# Design review: a minibinder against a DUF302 domain-containing protein

A helical lysine, met by both leucines and an aspartate from the starting minibinder, was the most distinctive residue of the site on this target, a DUF302 domain-containing protein. Nearby ran a strand of mixed hydrophobic and acidic residues. All structures and binding outcomes here were predicted computationally, not measured.

Target sequence: MTYYNSKTIKAEAIDEVRKLVEAALKDEGFGILTEIDIQATMKKKLDKEYPPYLILGACNPVFADKVLQEEPHIGVLLPCNVIIREIGQKKYEVSAMDPAAAMSAVKNKNIEPLASEVGEMLTRMLSKL

Starting binder, 91 residues: GELSPLDERLFRRYLPMLERQKEVARELRESGREAAARVILAQAKMHARFYFDLLDDAFEENPEAREEFYEAFASLAGMSAEEARRIFEGQ

This is the structural model for those sequences.
């Protein structure tokens, strides 16, 4: 079982892809809560060259509230990450976490249907790209 | 002053993220989900510290950007810009 699903899209720049991802996430009730620019951060901290790579923390507040009430420690696995990375010239990969796989270590049966529901939402988000 | 292209790019990632975090926390409080709102705000404060430390040298060279950061954090945290300044400048 792999821990993510992916979609490849053509675009001129990573921020064009980010706009598309943000819109597709919004359609499923997710907003981008956190963001790490790996390329800029690695250049700043380590003076290392990375290709464009964004880590986006996607949050659906209704879902976040439900899982936190069922399993307070689950915050160590939140938010649901979606990444965008350049994989070739004008070619970007968008990958979304698969919550069922990522949360498989959580021994709480009340989490399983919630994780499945979020997984379906993120799969629909990818299909709209 | 002007930020370098790298520092401006990092700063541009931070400001919209912070505003979204504030709005999500507000929505949760208004729906009676106070504990979830507190988690969101705590994460937002940790990310604010991450970005401030990442941009520390840039902020020393560019006081206008530093003040914009303090104002944004103060708005998120429900405090004055002077209080935010004390938090990040080691008070």
């Amino acid at each position: 079982m792999t821990y993510y699903n992916s979609k490849t899209i053509k675009a001129e720049a990573i921020d064009e892809v980010r706009k598309l991802v943000e819109a597709a996430l919004k359609d499923e009730g997710f907003g981008i809560l956190t963001e790490i620019d790996i390329q800029a951060t690695m250049k700043k901290k380590l003076d290392k060259e990375y290709p464009p790579y964004l880590i986006l923390g996607a949050c659906n507040p209704v879902f976040a509230d439900k899982v936190l009430q069922e399993e307070p420690h689950i915050g160590v696995l939140l938010p649901c990450n979606v990444i965008i990375r350049e994989i070739g010239q004008k070619k970007y990969e968008v990958s979304a976490m698969d919550p069922a796989a990522a949360m498989s270590a959580v021994k709480n049966k009340n989490i399983e249907p919630l994780a499945s529901e979020v997984g379906e939402m993120l799969t629909r988000m990818l299909s709209k790209l | 002053g002007e930020l370098s292209p790298l520092d401006e790019r990092l700063f541009r990632r931070y400001l919209p993220m912070l505003e979204r975090q504030k709005e999500v926390a507000r929505e949760l409080r208004e729906s009676g989900r106070e504990a979830a709102a507190r988690v969101i705000l705590a994460q937002a404060k940790m990310h604010a510290r991450f970005y401030f430390d990442l941009l520390d040298d840039a902020f020393e060279e560019n006081p206008e950007a530093r003040e914009e950061f303090y104002e944004a954090f103060a708005s998120l945290a429900g405090m004055s810009a002077e209080e935010a300044r004390r938090i990040f400048e080691g008070q």

That lysine was target K44. Each candidate was built from the incumbent, the best design so far, and compared with it.

## 1. L6Y/R13H

On binder helix 1, L6 rested against target A40, K43 and K44, while R13 formed salt bridges with target D15, E35 and D37. Predicted binding moved downward, and the candidate could not be placed reliably. Histidine, shorter and mostly neutral, probably served that acidic cluster poorly, though the tyrosine may also have contributed.

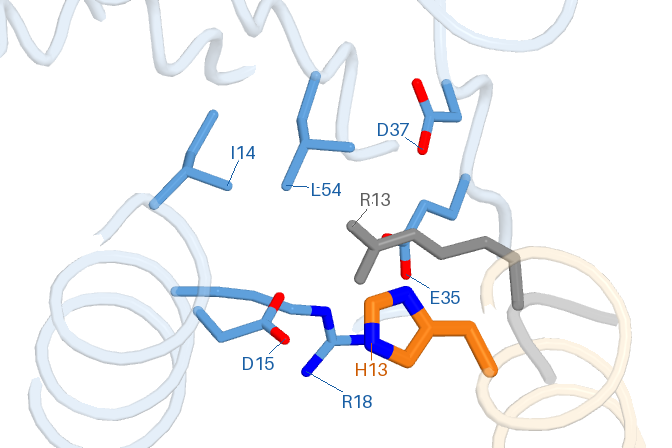
R13H near target D15, R18, E35 and D37, with the old side chain gray, the new one orange and target residues blue. These views use one predicted model apiece and draw its polar contacts as dashes; the description keeps to bonds found in a majority of the models.

## 2. L6D/L54I

Binder L6 and L54, the latter on helix 2, both touched target K44, and L54 also met target K45. Under these edits, the predicted interface became weaker. No dependable pose emerged; a charge at position 6 or a β-branched residue at 54 may have spoiled packing against the lysines' hydrocarbon stems.

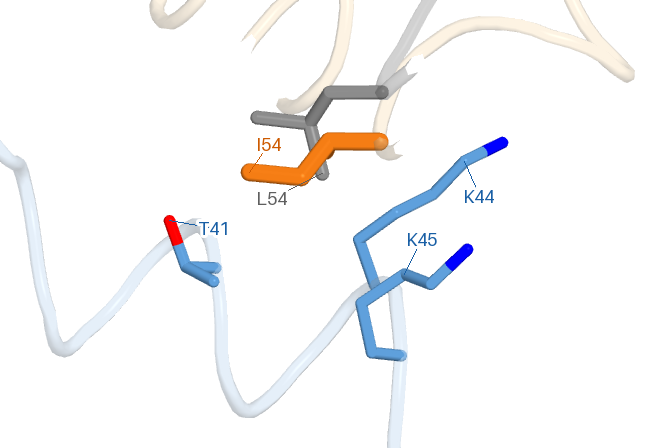
L54I beside target T41, K44 and K45.

## 3. R9A/L54I

Binder R9, on helix 1, paired with target D37 and hydrogen-bonded to target Q39; binder L54 lay against target K44 and K45. The candidate's predicted affinity decreased. Its placement was uncertain. Alanine could not supply arginine's polar bonds, but L54I was an equally possible cause.

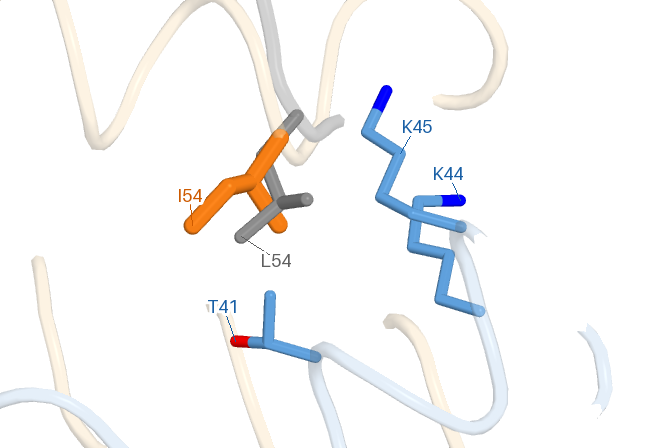
L54I with target T41, K44 and K45.

## 4. L6Y/D7T

Both edited binder residues had engaged target K44, L6 through packing and D7 through a salt bridge. The pair was evaluated for its effect on binding, and the computed call was unfavorable. With no trustworthy pose, tyrosine's bulk and the missing negative charge both remained plausible reasons.

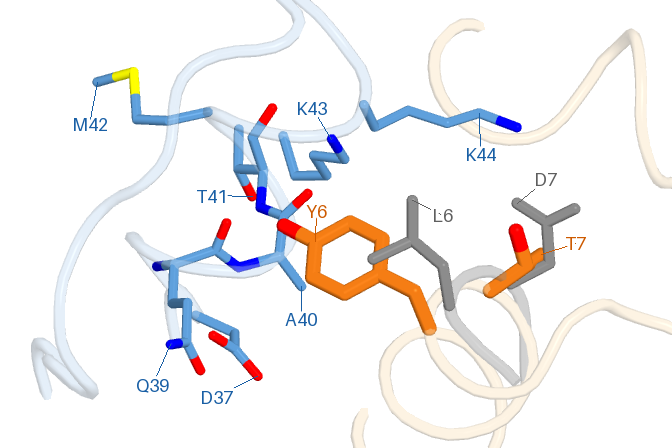
L6Y/D7T laid onto the earlier design's pose, near target A40, K43 and K44.

## 5. L10I/Q43H

Binder L10, on helix 1, contacted target A40 and K44, while Q43, on helix 2, grazed target L33, G75 and L78. Predicted binding paralleled that of the incumbent, which remained the starting design. Binder I10 kept the same partners and H43 only brushed target G75 and L78, suggesting that little of consequence had changed.

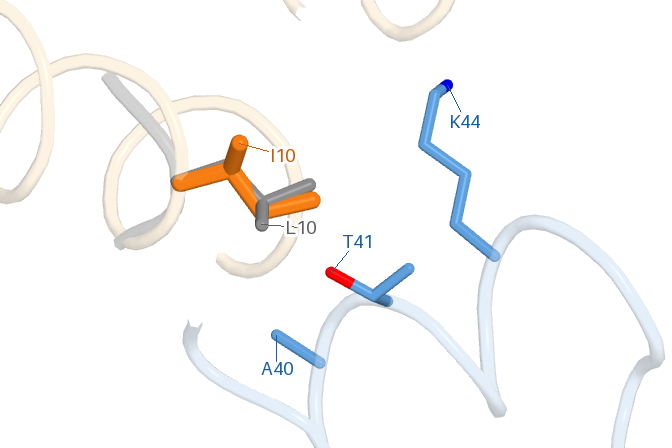
L10I beside target A40, T41 and K44.

## 6. V24A/V39F

Binder V24, on helix 1, touched target P61; V39, on helix 2, had no lasting contact. What these edits did, basically, was boost predicted binding, and both were carried forward.

Binder A24 lost the proline contact, but F39 reached target L68 and L78. Elsewhere, binder M17 gained target I32, and binder L54 gained target T41. The aromatic ring probably covered a hydrophobic patch beyond valine's reach, although its effect was not isolated.

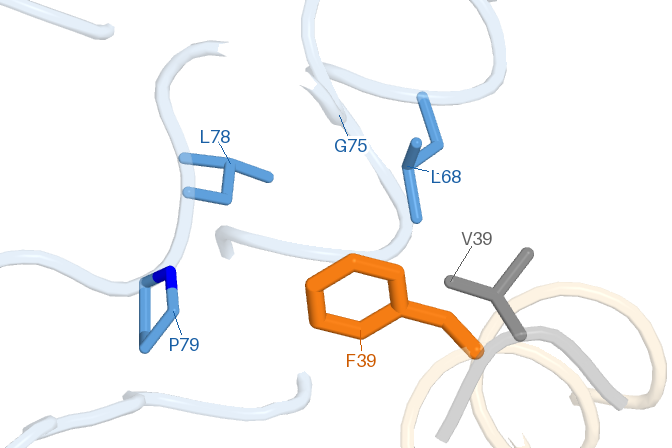
V39F among target L68, G75, L78 and P79.

## 7. R9K/F39V/I40V

Binder R9 engaged target D37, Q39 and A40, F39 covered target L68 and L78, and neighboring I40 met target L33. The direction of predicted binding was downward. The pose was unresolved. Removing the ring was a plausible cost, as was exchanging arginine's broad hydrogen-bonding group for lysine's amine.

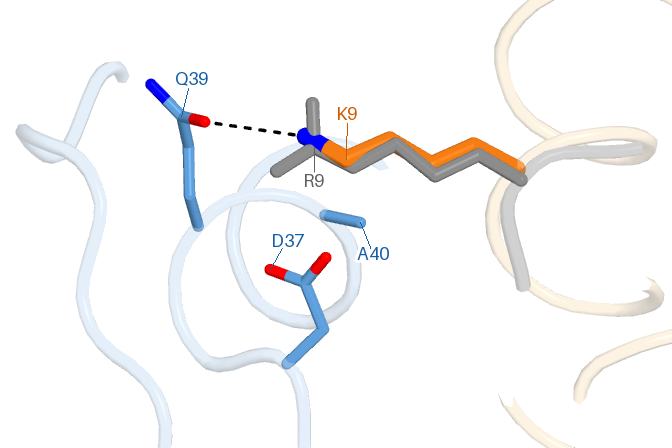
R9K near target D37, Q39 and A40.

## 8. F39I/L54Q

Binder F39 sat on target L68 and L78, and binder L54 on target T41, K44 and K45. Under this pair, the modelled interface became far weaker. No reliable arrangement was found, but a smaller residue at 39 and a polar one at 54 may have eroded hydrophobic packing at separate points along helix 2.

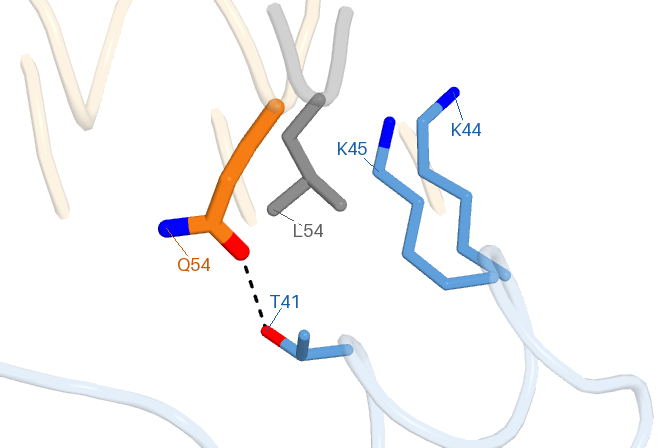
L54Q beside target T41, K44 and K45.

## 9. Q21M/A48G

Binder Q21, on helix 1, lay against target L33 and hydrogen-bonded to its backbone; A48, on helix 2, made no persistent contact. The candidate's predicted affinity increased, and it became the incumbent.

Binder M21 still touched target L33, without the hydrogen bond, and G48 stayed out of contact. Binder M17 released target I32 and L33, while binder R20 gained packing and a backbone hydrogen bond at target I32, plus a salt bridge to target E35. This rearrangement may explain the gain, though either edit could have prompted it.

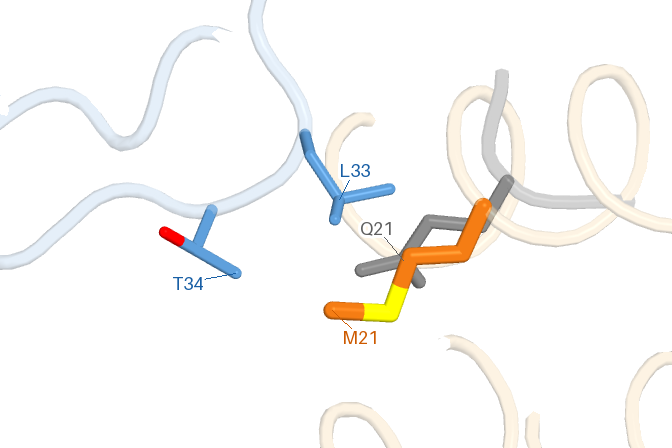
Q21M next to target L33 and T34.

## 10. M17S/I40V

Binder M17, on helix 1, leaned on target T34, and I40 on target L33. The predicted effect on binding was judged unfavorable. Both replacements merely skimmed target L33, suggesting that shortening the two together left the strand poorly covered.

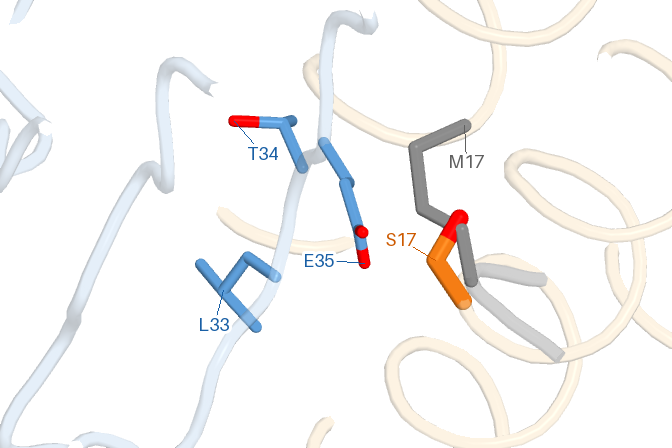
M17S near target L33, T34 and E35.

## 11. L6W/R33H

Binder L6 contacted target A40, K43 and K44, and loop residue R33 formed a salt bridge with target D65. The candidate's predicted binding fell far short of the incumbent's.

Binder W6 lay on target Q39, A40 and K43, and neither it nor L10 now packed against target K44. Binder H33 and the A36 backbone hydrogen-bonded to target D65, but the salt bridge was gone. Losses at either end of the site could have been responsible.

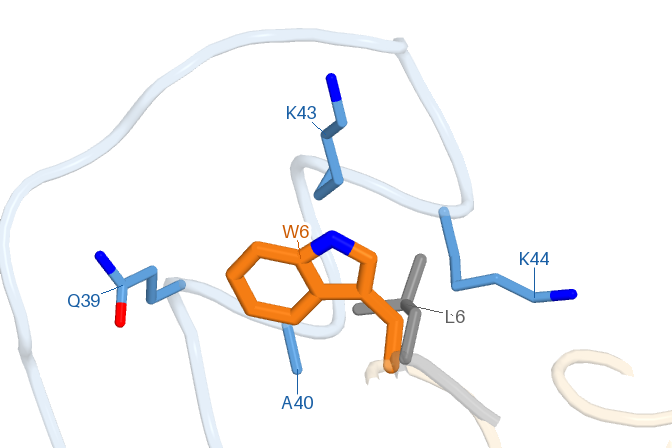
L6W beside target Q39, A40, K43 and K44.

## 12. M17F/R20L/Y51V

These binder residues all held the strand: M17 at target T34, R20 at target I32 and E35, and Y51, from helix 2, at the backbone of target E35. In essence, the edits sharply reduced predicted binding. The complex could not be modelled with confidence. Leucine and valine side chains cannot hydrogen-bond, which probably mattered, and phenylalanine may have added crowding.

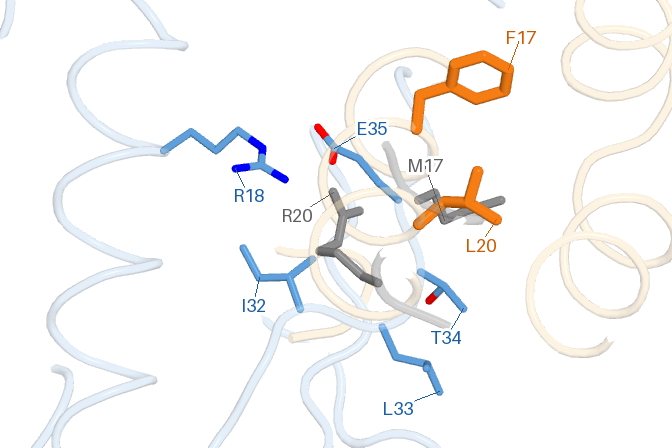
R20L and M17F laid onto the earlier design's pose, near target R18 and I32 through E35.

## 13. L6E/M21F

Binder L6 lay against target A40, K43 and K44, and M21 against target L33. Predicted binding went steeply downward, leaving no credible pose. Any attraction between glutamate and the target's lysines apparently failed to offset lost leucine packing or an awkward ring at position 21.

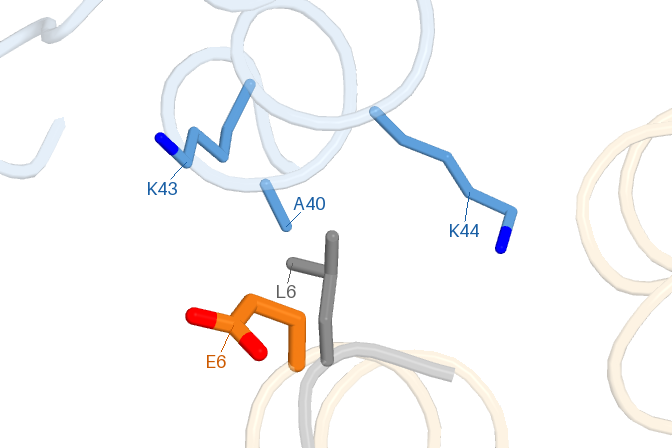
L6E near target A40, K43 and K44.

## 14. A25I/I40V/E64A

Binder I40 touched target L33, whereas A25 on helix 1 and E64 on helix 3 had no stable target contact. Under these edits, the predicted interface became far stronger, and all were kept.

Binder V40 retained target L33 and H47 gained target I36, while I25 and A64 remained off the interface. These contacts did not explain so large a gain. Since I40V had also appeared in losing candidates, its surroundings probably mattered; the larger I25 may have compensated within the binder.

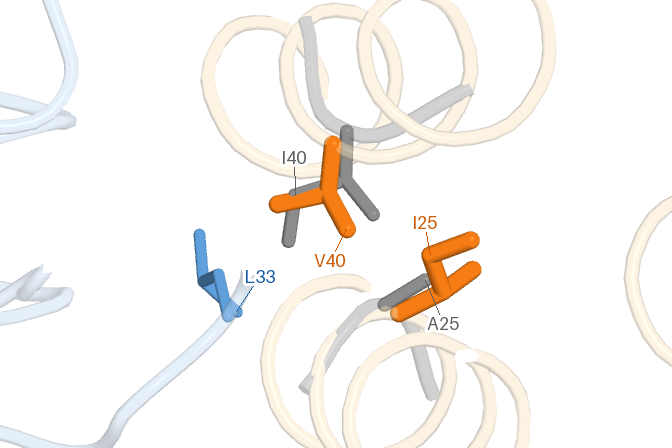
I40V and A25I with target L33.

## 15. L18M/E67R

Neither binder L18, on helix 1, nor E67, on helix 3, consistently touched the target. The candidate's computed affinity increased, making it the incumbent. The new residues also stayed clear, and binder M21 lost a contact with target T34, so the interface offered no explanation.

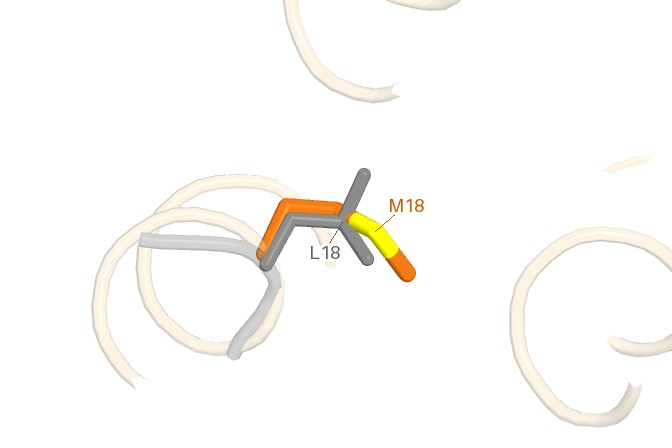
L18M, with no target residue close enough to be drawn.

## 16. A36E/F39L

On binder helix 2, A36 sat against target D65, and F39 by now covered target L68, G75, L78 and P79. The computed call on binding was strongly unfavorable. No pose was convincing, but glutamate may have repelled target D65 while leucine covered less of the patch.

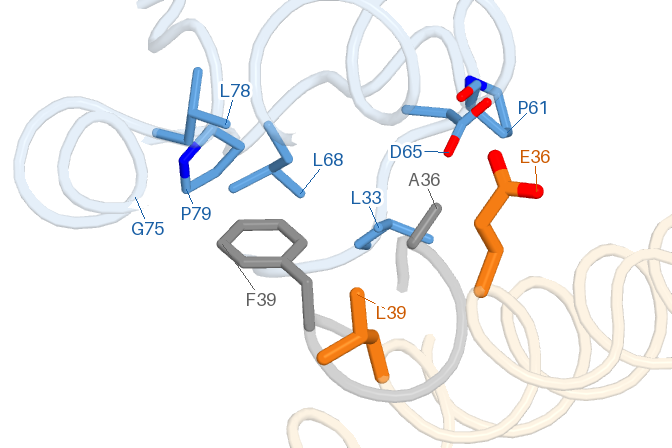
F39L and A36E near target D65, L68, G75, L78 and P79.

## 17. F39L/H47A

Binder F39 occupied that same patch, and H47, further along helix 2, contacted target T34 and I36. In predicted binding, the candidate greatly underperformed the incumbent. Binder L39 kept target L68 and L78 but lost G75 and P79, and A47 had no steady partner. Reduced packing at either position, or both, was the likely cause.

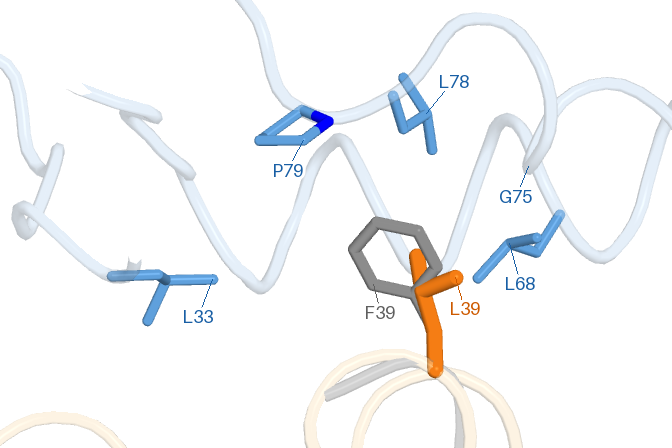
F39L among target L33, L68, G75, L78 and P79.

## The resulting design and what the target wants

Candidate 15 was the best overall, carrying L18M/Q21M/V24A/A25I/V39F/I40V/A48G/E64A/E67R. Its interface was confidently modelled, and its predicted binding far exceeded that of the start.

Final binder: GELSPLDERLFRRYLPMMERMKEAIRELRESGREAAARFVLAQAKMHGRFYFDLLDDAFEENPAARREFYEAFASLAGMSAEEARRIFEGQ

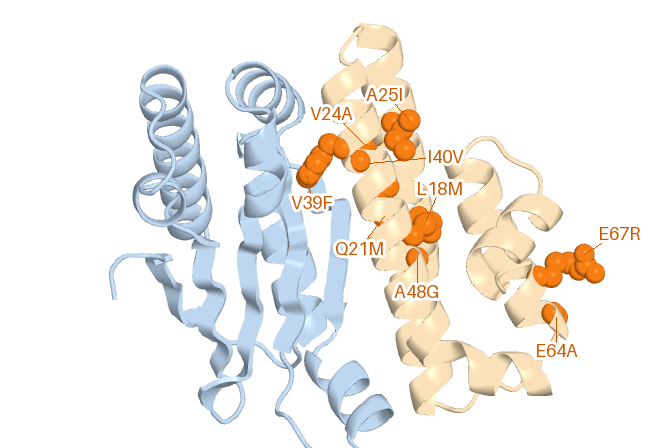
The whole final complex, with the target pale blue, the binder pale orange and side chains that differ from the start as orange spheres.

Because edits always came in groups, preferences at single positions remained inferences. Around target K44, the predictions favored leucines at binder positions 6 and 54, leucine or isoleucine at 10, and salt bridges from D7 and D57. Facing target D15, E35 and D37, they favored binder arginines at 9, 13 and 20.

Along the target strand, the preferred binder packed with M17, M21, V40, H47 and F50, while R20 and Y51 hydrogen-bonded to the target backbone. The patch around target L68 and L78 was best served by an aromatic ring at binder position 39, and target D65 by binder R33 and a small, uncharged A36.

The predictions went against candidates with aromatic or acidic residues at binder position 6, isoleucine or glutamine at 54, glutamate at 36, smaller residues at 17, 39 or 47, or replacements for the interface arginines. They also favored some edits outside the interface, so the supporting helices merited attention too.